Designing a minibinder against a RimJ/RimL N-acetyltransferase

The surface we are looking at belongs to a bacterial protein N-acetyltransferase of the RimJ/RimL family. On one side, a helix offers glutamates beside a greasy patch of methionine and phenylalanine. In the middle, strands and loops expose backbone groups for hydrogen bonding among aromatic side chains. On the other side, arginines and an aspartate make a charged rim.

The target sequence: MKIREFEIDNDFDIIKDWITDERTHAMWSANHLIYPLDKDNLCKVLSEIKEMFGDKAFVAVTDEGSVVGFYCYSLNNTTNEGMLKFVVVSPQVRGKGVAGEMIKLALKEAFDNPDANAVHLNVFPENIRAKKFYEKIGFKERRTDENAFMFKDEAWGRCNMVISKLL

The starting design, a minibinder of 63 residues: NDFLDNVDEAFLTKEEFERLKDVLRELRREYKKTKKGSKKNKKLKRQINRAQEILEYYLGFSS

Computed backbone of the complex, before any changes:
Amino acid sequence: MKIREFEIDNDFDIIKDWITDERTHAMWSANHLIYPLDKDNLCKVLSEIKEMFGDKAFVAVTDEGSVVGFYCYSLNNTTNEGMLKFVVVSPQVRGKGVAGEMIKLALKEAFDNPDANAVHLNVFPENIRAKKFYEKIGFKERRTDENAFMFKDEAWGRCNMVISKLL
Amino acid sequence: NDFLDNVDEAFLTKEEFERLKDVLRELRREYKKTKKGSKKNKKLKRQINRAQEILEYYLGFSS
């Protein structure tokens, strides 16, 4: 598996169908992206997070050349913490350790920067599978707020999880 | 900035999130006009850092 920068004109049609229901889309995007996933809206949001935080978008590619994962990442030079955003993998490779391999590669790249002391992300606590996945990787809950997001009639929390660089 | 000082970072509305993005852009524009290391420059840097931390708390979700 290798990581490369996301190429919207080549990669969008691959990722657009990975999330096929509105609830899962909201758990992924926190409604910062419209449902169903739209190319122009994604391009706008990626441009905004690049402007505001320096984010780049990446895809994970198998040795056979298949695009199987997507995420955004930036380092905050004030806190010395990186943040993972919009992490998703193809449903066709679910249960094969692809998400774990991708996140471990992303963390290796993040911590190769001497200014990076930790990496963090958010997960909805109601996304039990994702929260357990990050815990297994070594992320630890740093802060959880209740009733921080509303999806239709459902109130969701927000859990910030962090993994520190090993010295 | 009174908005940045009074926002509840734990319970940011959609409208407050969008406004905070505009606040961050404005703070950065003003920061570029200041002499590096001045009192105003240091104050603006602290405000930029706070706005950025709050905004990032609402981003970075995973499925």
């Amino acid at each position: 598996m290798k990581i490369r920068e996301f190429e919207i004109d080549n990669d969008f049609d691959i990722i657009k169908d990975w999330i096929t229901d509105e609830r899962t889309h909201a758990m992924w995007s926190a409604n910062h992206l419209i449902y169903p996933l739209d190319k122009d809206n994604l391009c706008k949001v990626l441009s905004e997070i690049k402007e505001m935080f320096g984010d780049k978008a990446f895809v994970a590619v198998t040795d056979e050349g298949s695009v199987v994962g997507f995420y955004c990442y930036s380092l905050n030079n004030t806190t010395n913490e990186g943040m993972l955003k919009f992490v998703v993998v193809s449903p066709q490779v679910r249960g094969k350790g692809v998400a774990g391999e991708m996140i471990k590669l992303a963390l290796k790249e993040a911590f190769d920067n001497p200014d990076a002391n930790a990496v963090h992300l958010n997960v909805f606590p109601e996304n039990i599978r994702a929260k357990k996945f990050y815990e297994k990787i070594g992320f630890k809950e740093r802060r959880t707020d209740e009733n921080a997001f509303m999806f239709k009639d459902e109130a969701w929390g927000r859990c910030n999880m962090v993994i520190s660089k090993l010295l | 900035n009174d908005f940045l000082d009074n926002v509840d970072e734990a319970f940011l509305t959609k409208e407050e999130f969008e406004r905070l993005k505009d606040v961050l852009r404005e703070l950065r524009r003003e920061y570029k006009k200041t002499k590096k290391g001045s009192k105003k420059n240091k104050k603006l840097k602290r405000q930029i850092n706070r706005a950025q931390e709050i905004l990032e708390y609402y981003l970075g979700f995973s499925s």

Every structure and binding effect here was computed rather than measured, so any of them could be mistaken.

At the start, the binder's second helix lay against target E48, E51 and M52. Its third helix crossed target F53 and reached the rim at R143, D145 and R158, while its tail, residues 59 to 63, ran along target F86, V87 and N122. Each variant was made from the current lead, the best design up to that point, and edits always refer to binder residues.

Let's begin with K21F and E56Y. Binder K21 had formed a salt bridge with target E48 and rested on M52, while binder E56 lay against target F53 and M83. The pair compromised predicted affinity. No reliable bound structure emerged, so the loss of the salt bridge and the added aromatic bulk are only possible explanations.

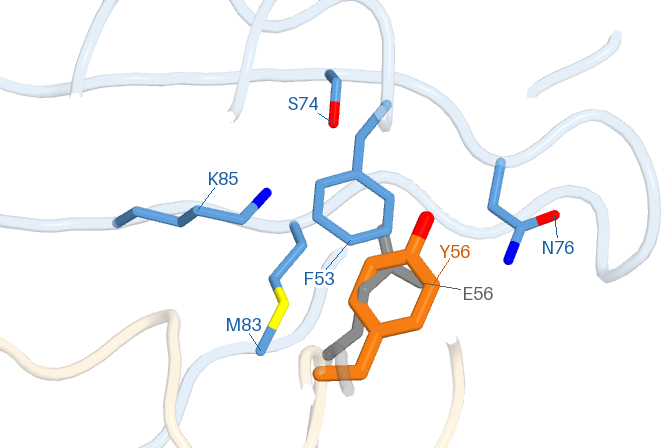
E56Y is shown near target F53, M83 and K85, with the old side chain in gray, the new one in orange and target residues in blue. Each close-up shows one of several predicted models, with close polar atoms joined by dashes; the text goes by what most predictions agree on, which may be fewer bonds.

The next variant combined F17S, N49D, E56D and Y57I. In that order, the old residues had touched target H32, T78, the F53 and M83 patch, and the charged rim. After these edits, the binder was predicted to hold on far more loosely than the current lead. Its placement was uncertain, which left no way to divide the blame.

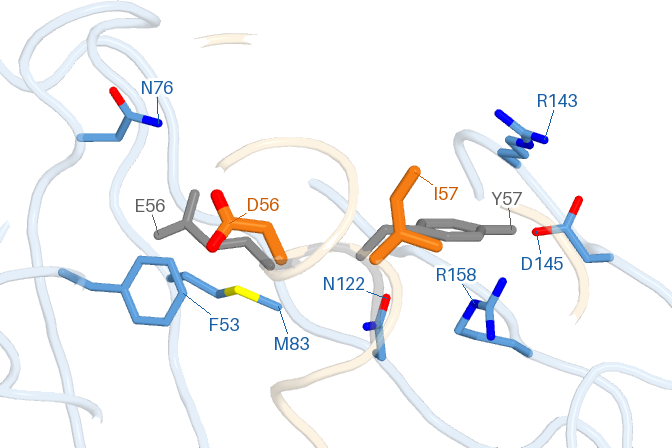
E56D and Y57I are shown with target F53, M83, R143, D145 and R158.

Q52E put a charge on a third-helix residue that leaned on target F53. This variant was predicted to perform on par with the current lead, and it was not kept. The glutamate still touched F53, suggesting that the contact relied on the carbon stem the two side chains share.

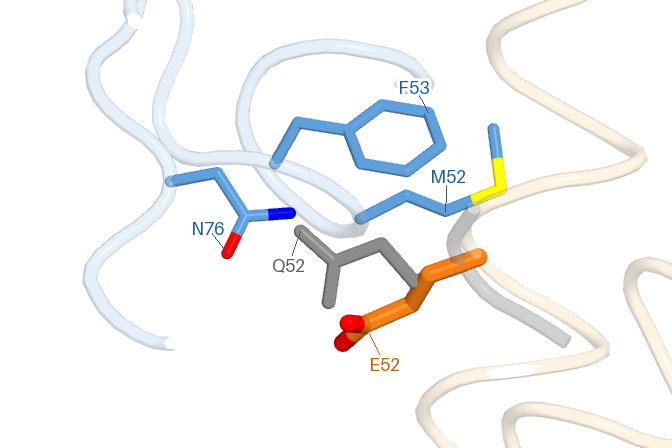
Q52E is shown beside target M52, F53 and N76.

Then came Y57E, Y58D, F61E and S62F. The binder's tyrosines had lain against target R158, its phenylalanine against A30, V123 and F124, and its serine had hydrogen bonded to target V87 and Y134. Following the edits, the binder was expected to bind more weakly. There was no dependable structure to inspect, though carrying so much negative charge out of water may have been costly.

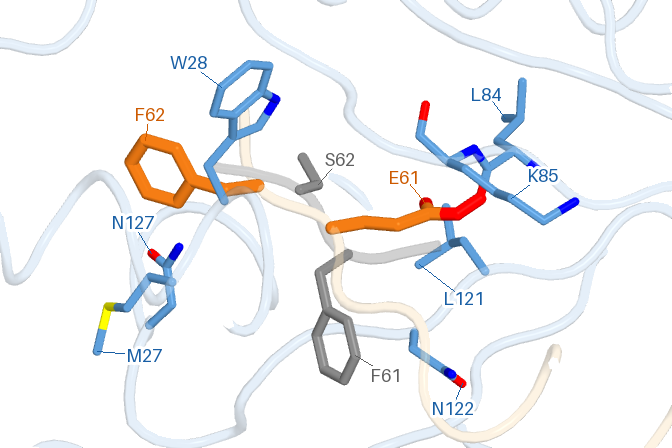
F61E and S62F are shown among target M27, W28, K85, L121 and N122.

E53R and E56W changed third-helix glutamates, the first touching target T79 and the second F53 and M83. Together they lowered predicted affinity, and the starting design remained the current lead. The binder could not be placed with confidence, so contacts cannot tell us whether the charge reversal or the large ring mattered.

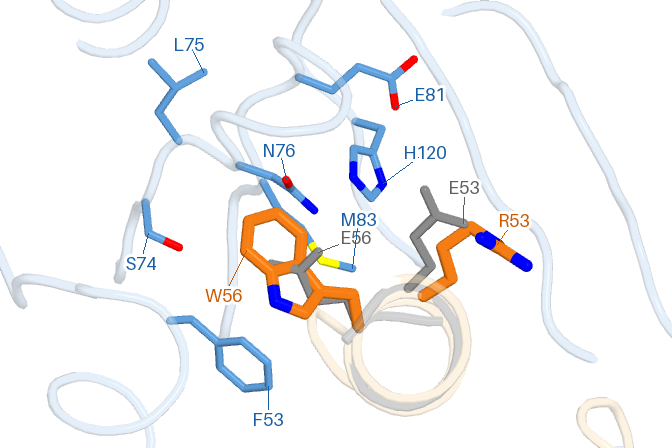
E56W and E53R are shown near target F53, N76, E81 and M83.

Y57Q replaced the tyrosine near the end of the third helix, which had hydrogen bonded to target R143 and D145 and lain against R158. After Y57Q, the modelled binder held on more tightly, and this became the current lead. The glutamine kept the backbone bond to target N122 and bonded to R158 through both side chain and backbone, while binder S63 gained a backbone bond to target N127. A flexible amide may have suited the arginine better in this setting.

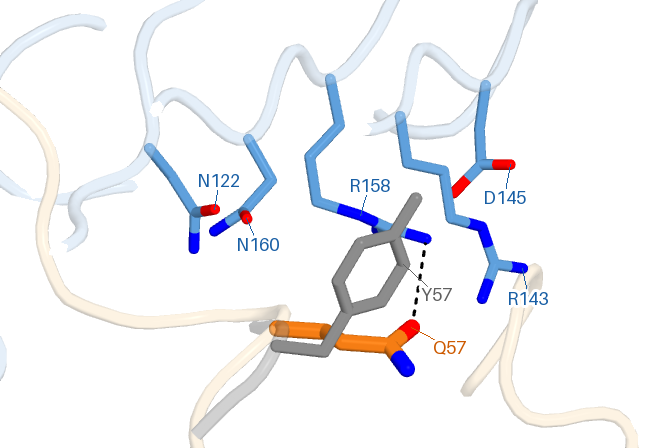
Y57Q is shown with target N122, R143, D145 and R158.

G60M added a side chain to the tail, where glycine had paired its backbone with that of target N122. In the prediction, this variant performed far worse than the current lead. The methionine touched target S29, but the pairing was gone, as was a salt bridge that binder E56 made to target K85 in the current lead. Glycine's small size and backbone freedom probably helped the tail to settle.

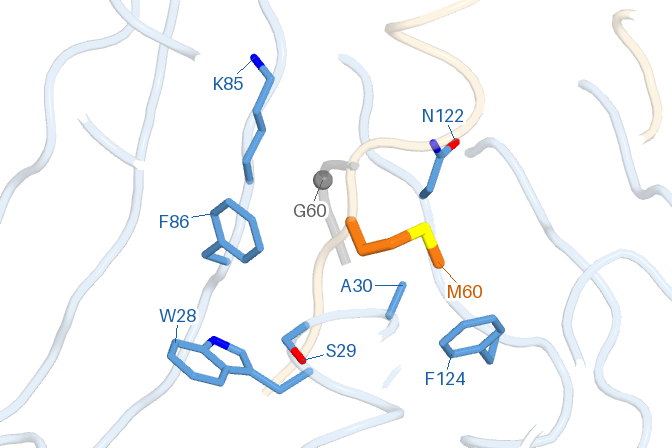
G60M is shown among target W28, S29, K85, F86 and N122.

L55I and F61Y came together. Binder L55 had rested on target F53, and binder F61 among target A30, N122, V123, F124 and R158. Following these edits, computed binding was weaker. Both new residues kept their partners, but binder S63 lost its backbone bonds to target N127 and R129. Either the altered branching or the added hydroxyl could have nudged the tail.

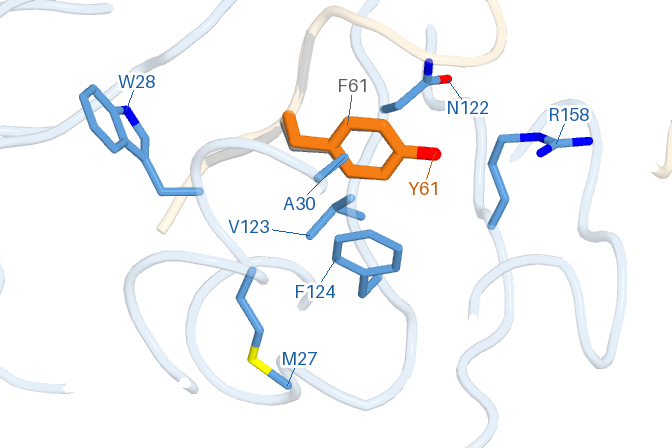
F61Y is shown with target A30, N122, V123, F124 and R158.

G60Y put an aromatic ring on the glycine whose backbone bonded to target N122. The edit compromised predicted affinity. The tyrosine reached target A30, N122 and F124 and hydrogen bonded to R158, yet the backbone pairing vanished, along with the bridge from binder E56 to target K85. As with methionine, new side-chain contacts apparently failed to repay what they displaced.

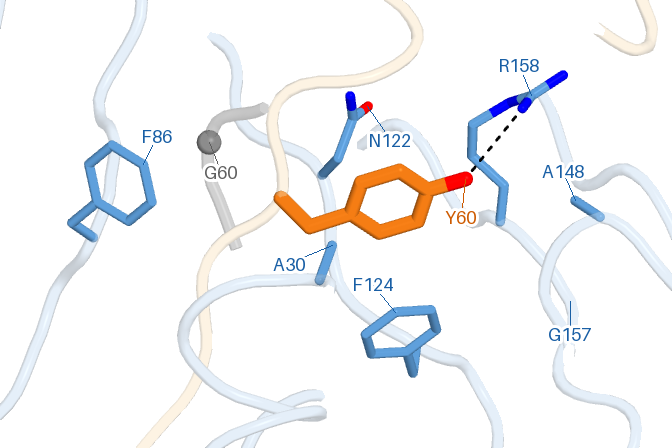
G60Y is shown beside target A30, N122, F124 and R158.

F61R exchanged the tail's ring, seated by target F124 and R158, for a positive charge. After F61R, the binder was expected to grip more loosely than the current lead. The arginine kept much of the packing but sat close to target R158, and binder L59 and G60 lost their backbone bonds to target N122. Repulsion between the arginines was a likely contributor.

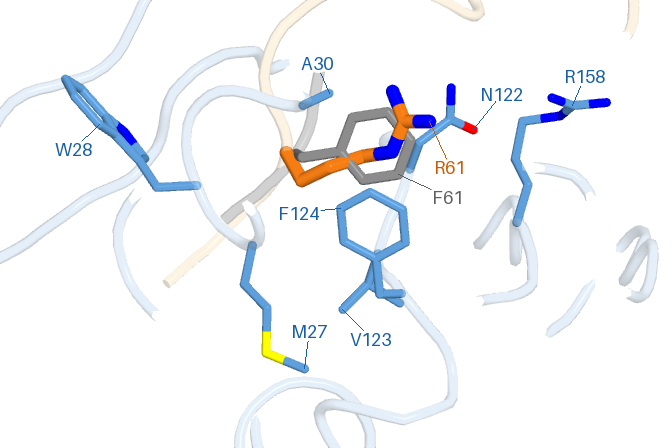
F61R is shown among target W28, N122, F124 and R158.

R25H and E56L changed the binder's salt-bridge partners for target E51 and K85, respectively. This variant was predicted to perform worse than the current lead. The histidine still touched target E51 and the leucine still covered F53 and M83, but neither bridge survived. Packing alone seemed a poor substitute for charge pairing at one or both sites.

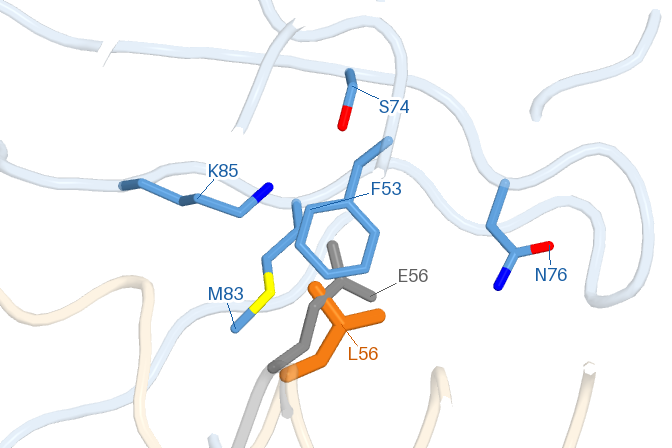
E56L is shown with target F53, M83 and K85.

N49D and Y58H both lay in the third helix, where the asparagine had touched target T78 and the tyrosine had leaned on R158 while its backbone bonded to H32. Following these edits, the binder was predicted to bind more strongly, and both were carried forward. Binder D49 and K45 now hydrogen bonded to target T78, and the histidine kept the backbone bond while letting go of target R158. A carboxylate is a good acceptor for a threonine hydroxyl, which may have helped, but neither edit was tried alone.

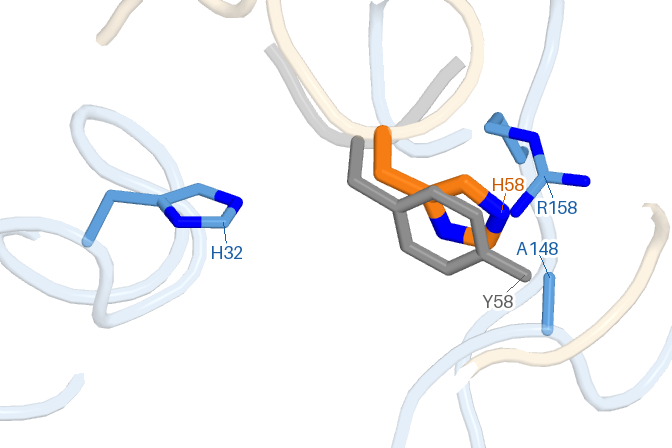
Y58H is shown near target H32, A148 and R158.

Now consider Q52I, Q57Y, H58N and F61Q. Binder Q52 had touched target F53, the backbones of binder Q57 and H58 had bonded to target N122, R158 and H32, and binder F61 had sat by target V123 and F124. The combination boosted predicted affinity and became the current lead.

The isoleucine offered target F53 a nonpolar surface, the restored tyrosine spread across the rim and hydrogen bonded to D145, and the asparagine kept the bond to H32. Binder Q61 touched target M27 and W28 and added bonds to the backbones of W28 and V123, although binder G60 lost its pairing with target N122. An uncharged amide may have suited this backbone-lined site, but the credit belongs to the whole set.

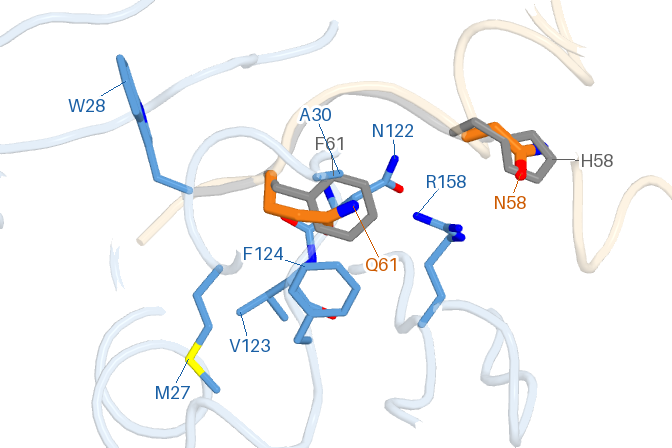
F61Q and H58N are shown with target M27, W28, V123, F124 and R158.

Another variant carried A10H, F11V, E56V and S62W. The binder's loop residues A10 and F11 had touched target D145 and A148, its E56 had bridged to target K85, and its S62 had nestled against target V87, L121 and Y134. After the edits, the modelled hold was far looser than the current lead's. The histidine found no lasting partner, binder V11 kept its contact, binder V56 lost the bridge, and the tryptophan lay toward target F86 and V123. Lost charge pairing and a crowded tail could both have contributed.

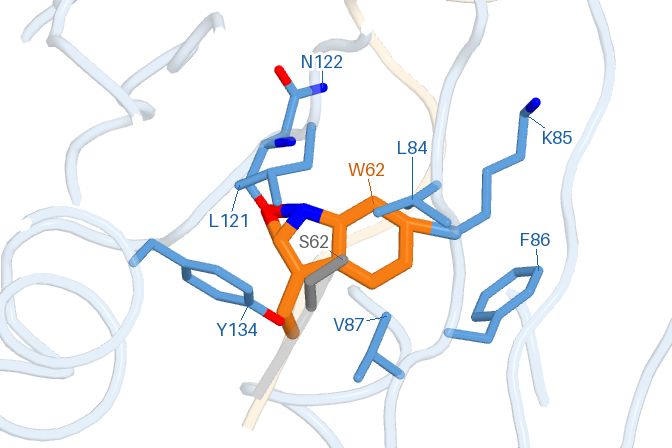
S62W is shown among target F86, V87, L121, N122 and Y134.

A10E, F11K, F17N and Y57Q replaced residues resting on target D145, A148, H32 and the charged rim, respectively. This variant's predicted performance fell far below the current lead's. The glutamate faced the like charge of target D145, the lysine and asparagine only grazed the target, and the glutamine kept just backbone bonds. Binder E9 also lost its salt bridge to target R143. Since Y57Q alone had been favorable earlier, its companions or the changed background probably made the difference.

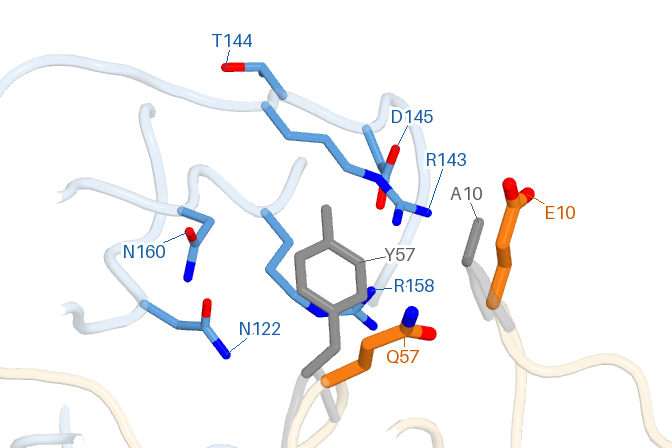
Y57Q and A10E are shown with target R143, D145, R158 and N160.

Next came D2E, E9P, N41D and E56Q. Binder D2 and N41 had no persistent contact, whereas its E9 and E56 bridged to target R143 and K85. Following these edits, binding was computed to be weaker. Positions 2 and 41 stayed uninvolved, the proline let go of target R143, and the glutamine met K85 with a hydrogen bond in place of the bridge. Removing those charges was the likeliest cause.

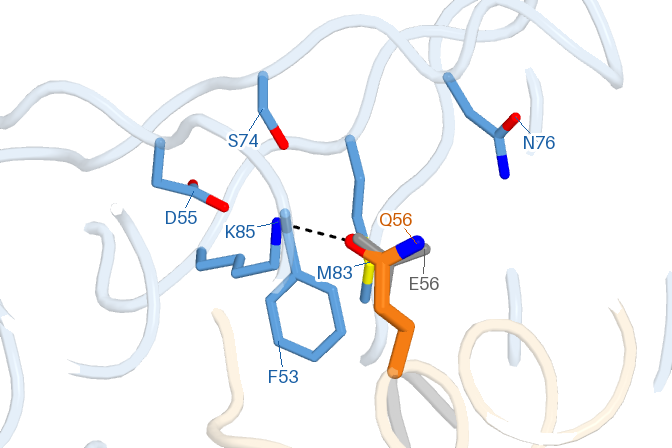
E56Q is shown beside target F53, D55, M83 and K85.

K33A shortened a second-helix lysine with no regular partner on the target. The edit left predicted affinity about the same, and the current lead stayed. The alanine was also clear of the interface, so there was presumably little to gain or lose.

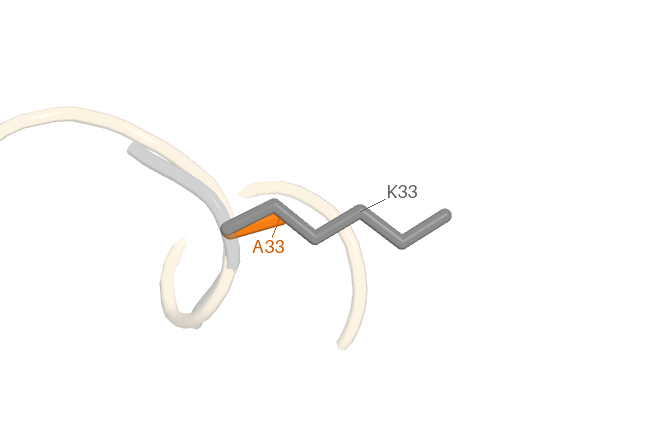
K33A is shown with no target residue near enough to draw.

E9Y, R28Q, Q61R and S63A were spread across the interface. Binder E9 had bridged to target R143, binder R28 had bonded to the backbone of target E51 and M52, and binder Q61 and S63 had tied the tail to target W28 and V87. After these edits, the binder was predicted to hold on much more loosely than the current lead. The tyrosine touched target R143 without a bridge, binder Q28 and A63 made only glancing contact, and the new arginine sat near target R158. Repulsion probably compounded the lost polar bonds.

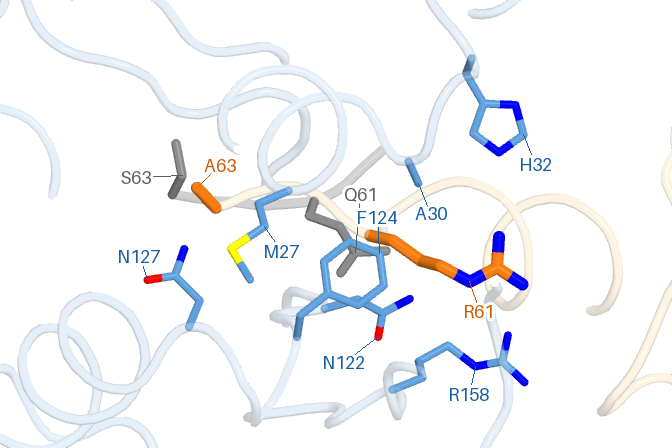
Q61R and S63A are shown near target N122, F124, N127 and R158.

R28M, R50Y, E56L and N58Q all fell in helices. Binder R28 had gripped the backbone of target E51 and M52, while binder R50 had no stable partner. Binder E56 and N58 had bonded to target K85 and H32, respectively. This variant performed far worse than the current lead in the prediction. The glutamine added a bond to target R158, but the methionine merely brushed E51, the tyrosine stayed free, and the leucine lost target K85 and N122. Binder E9 lost its bridge too, and these losses plausibly outweighed the gains.

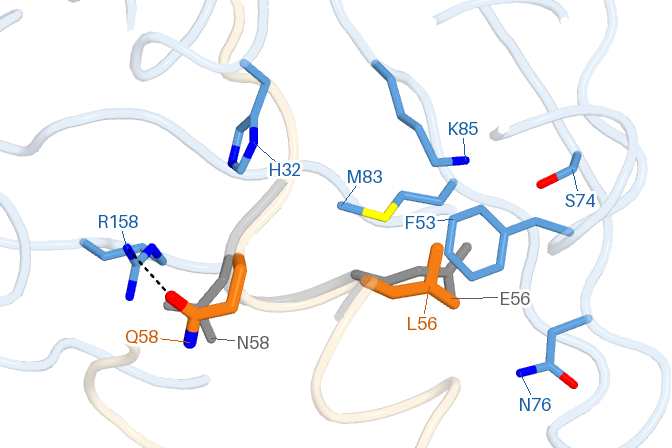
E56L and N58Q are shown with target H32, F53, M83, K85 and R158.

The best design overall was therefore the variant made with Q52I, Q57Y, H58N and F61Q. It differed from the start by N49D, Q52I, Y58N and F61Q, had a confidently modelled interface, and ranked far above the start in predicted binding.

Its sequence: NDFLDNVDEAFLTKEEFERLKDVLRELRREYKKTKKGSKKNKKLKRQIDRAIEILEYNLGQSS

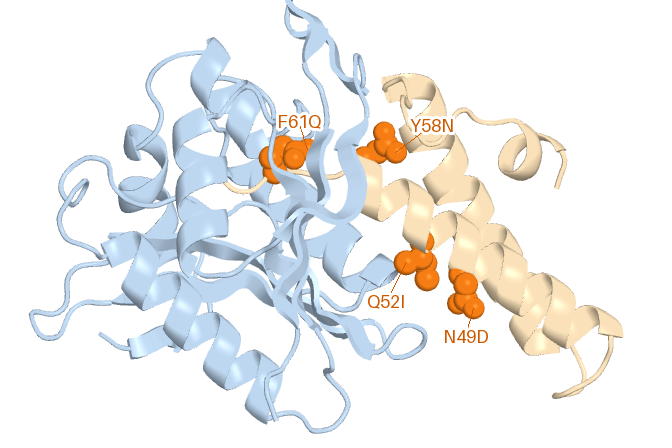
The whole complex is shown with the target in pale blue, the binder in pale orange and the side chains that differ from the start as orange spheres.

So what does this target want from a binder? The predictions favored a slim tail that could hydrogen bond along target F86, V87 and N122, with glycine at 60, serines at 62 and 63, and a neutral glutamine at 61. They favored nonpolar binder residues at 52, 55 and 59 around target F53, although 52 also tolerated glutamate. At the rim, binder position 57 took tyrosine or glutamine depending on its setting, and 58 could do without a ring.

Around that center, the favored design paired binder E9, K21, R25 and E56 with target R143, E48, E51 and K85, respectively. It also set binder R28 against the target helix's backbone and binder D49 against target T78. Much of this evidence came from grouped edits, including the observation that every variant replacing binder E56 fared worse. The clearest things to avoid, judging by the predictions for single edits, were a bulky side chain at binder position 60 and a positive charge at 61, beside target R158.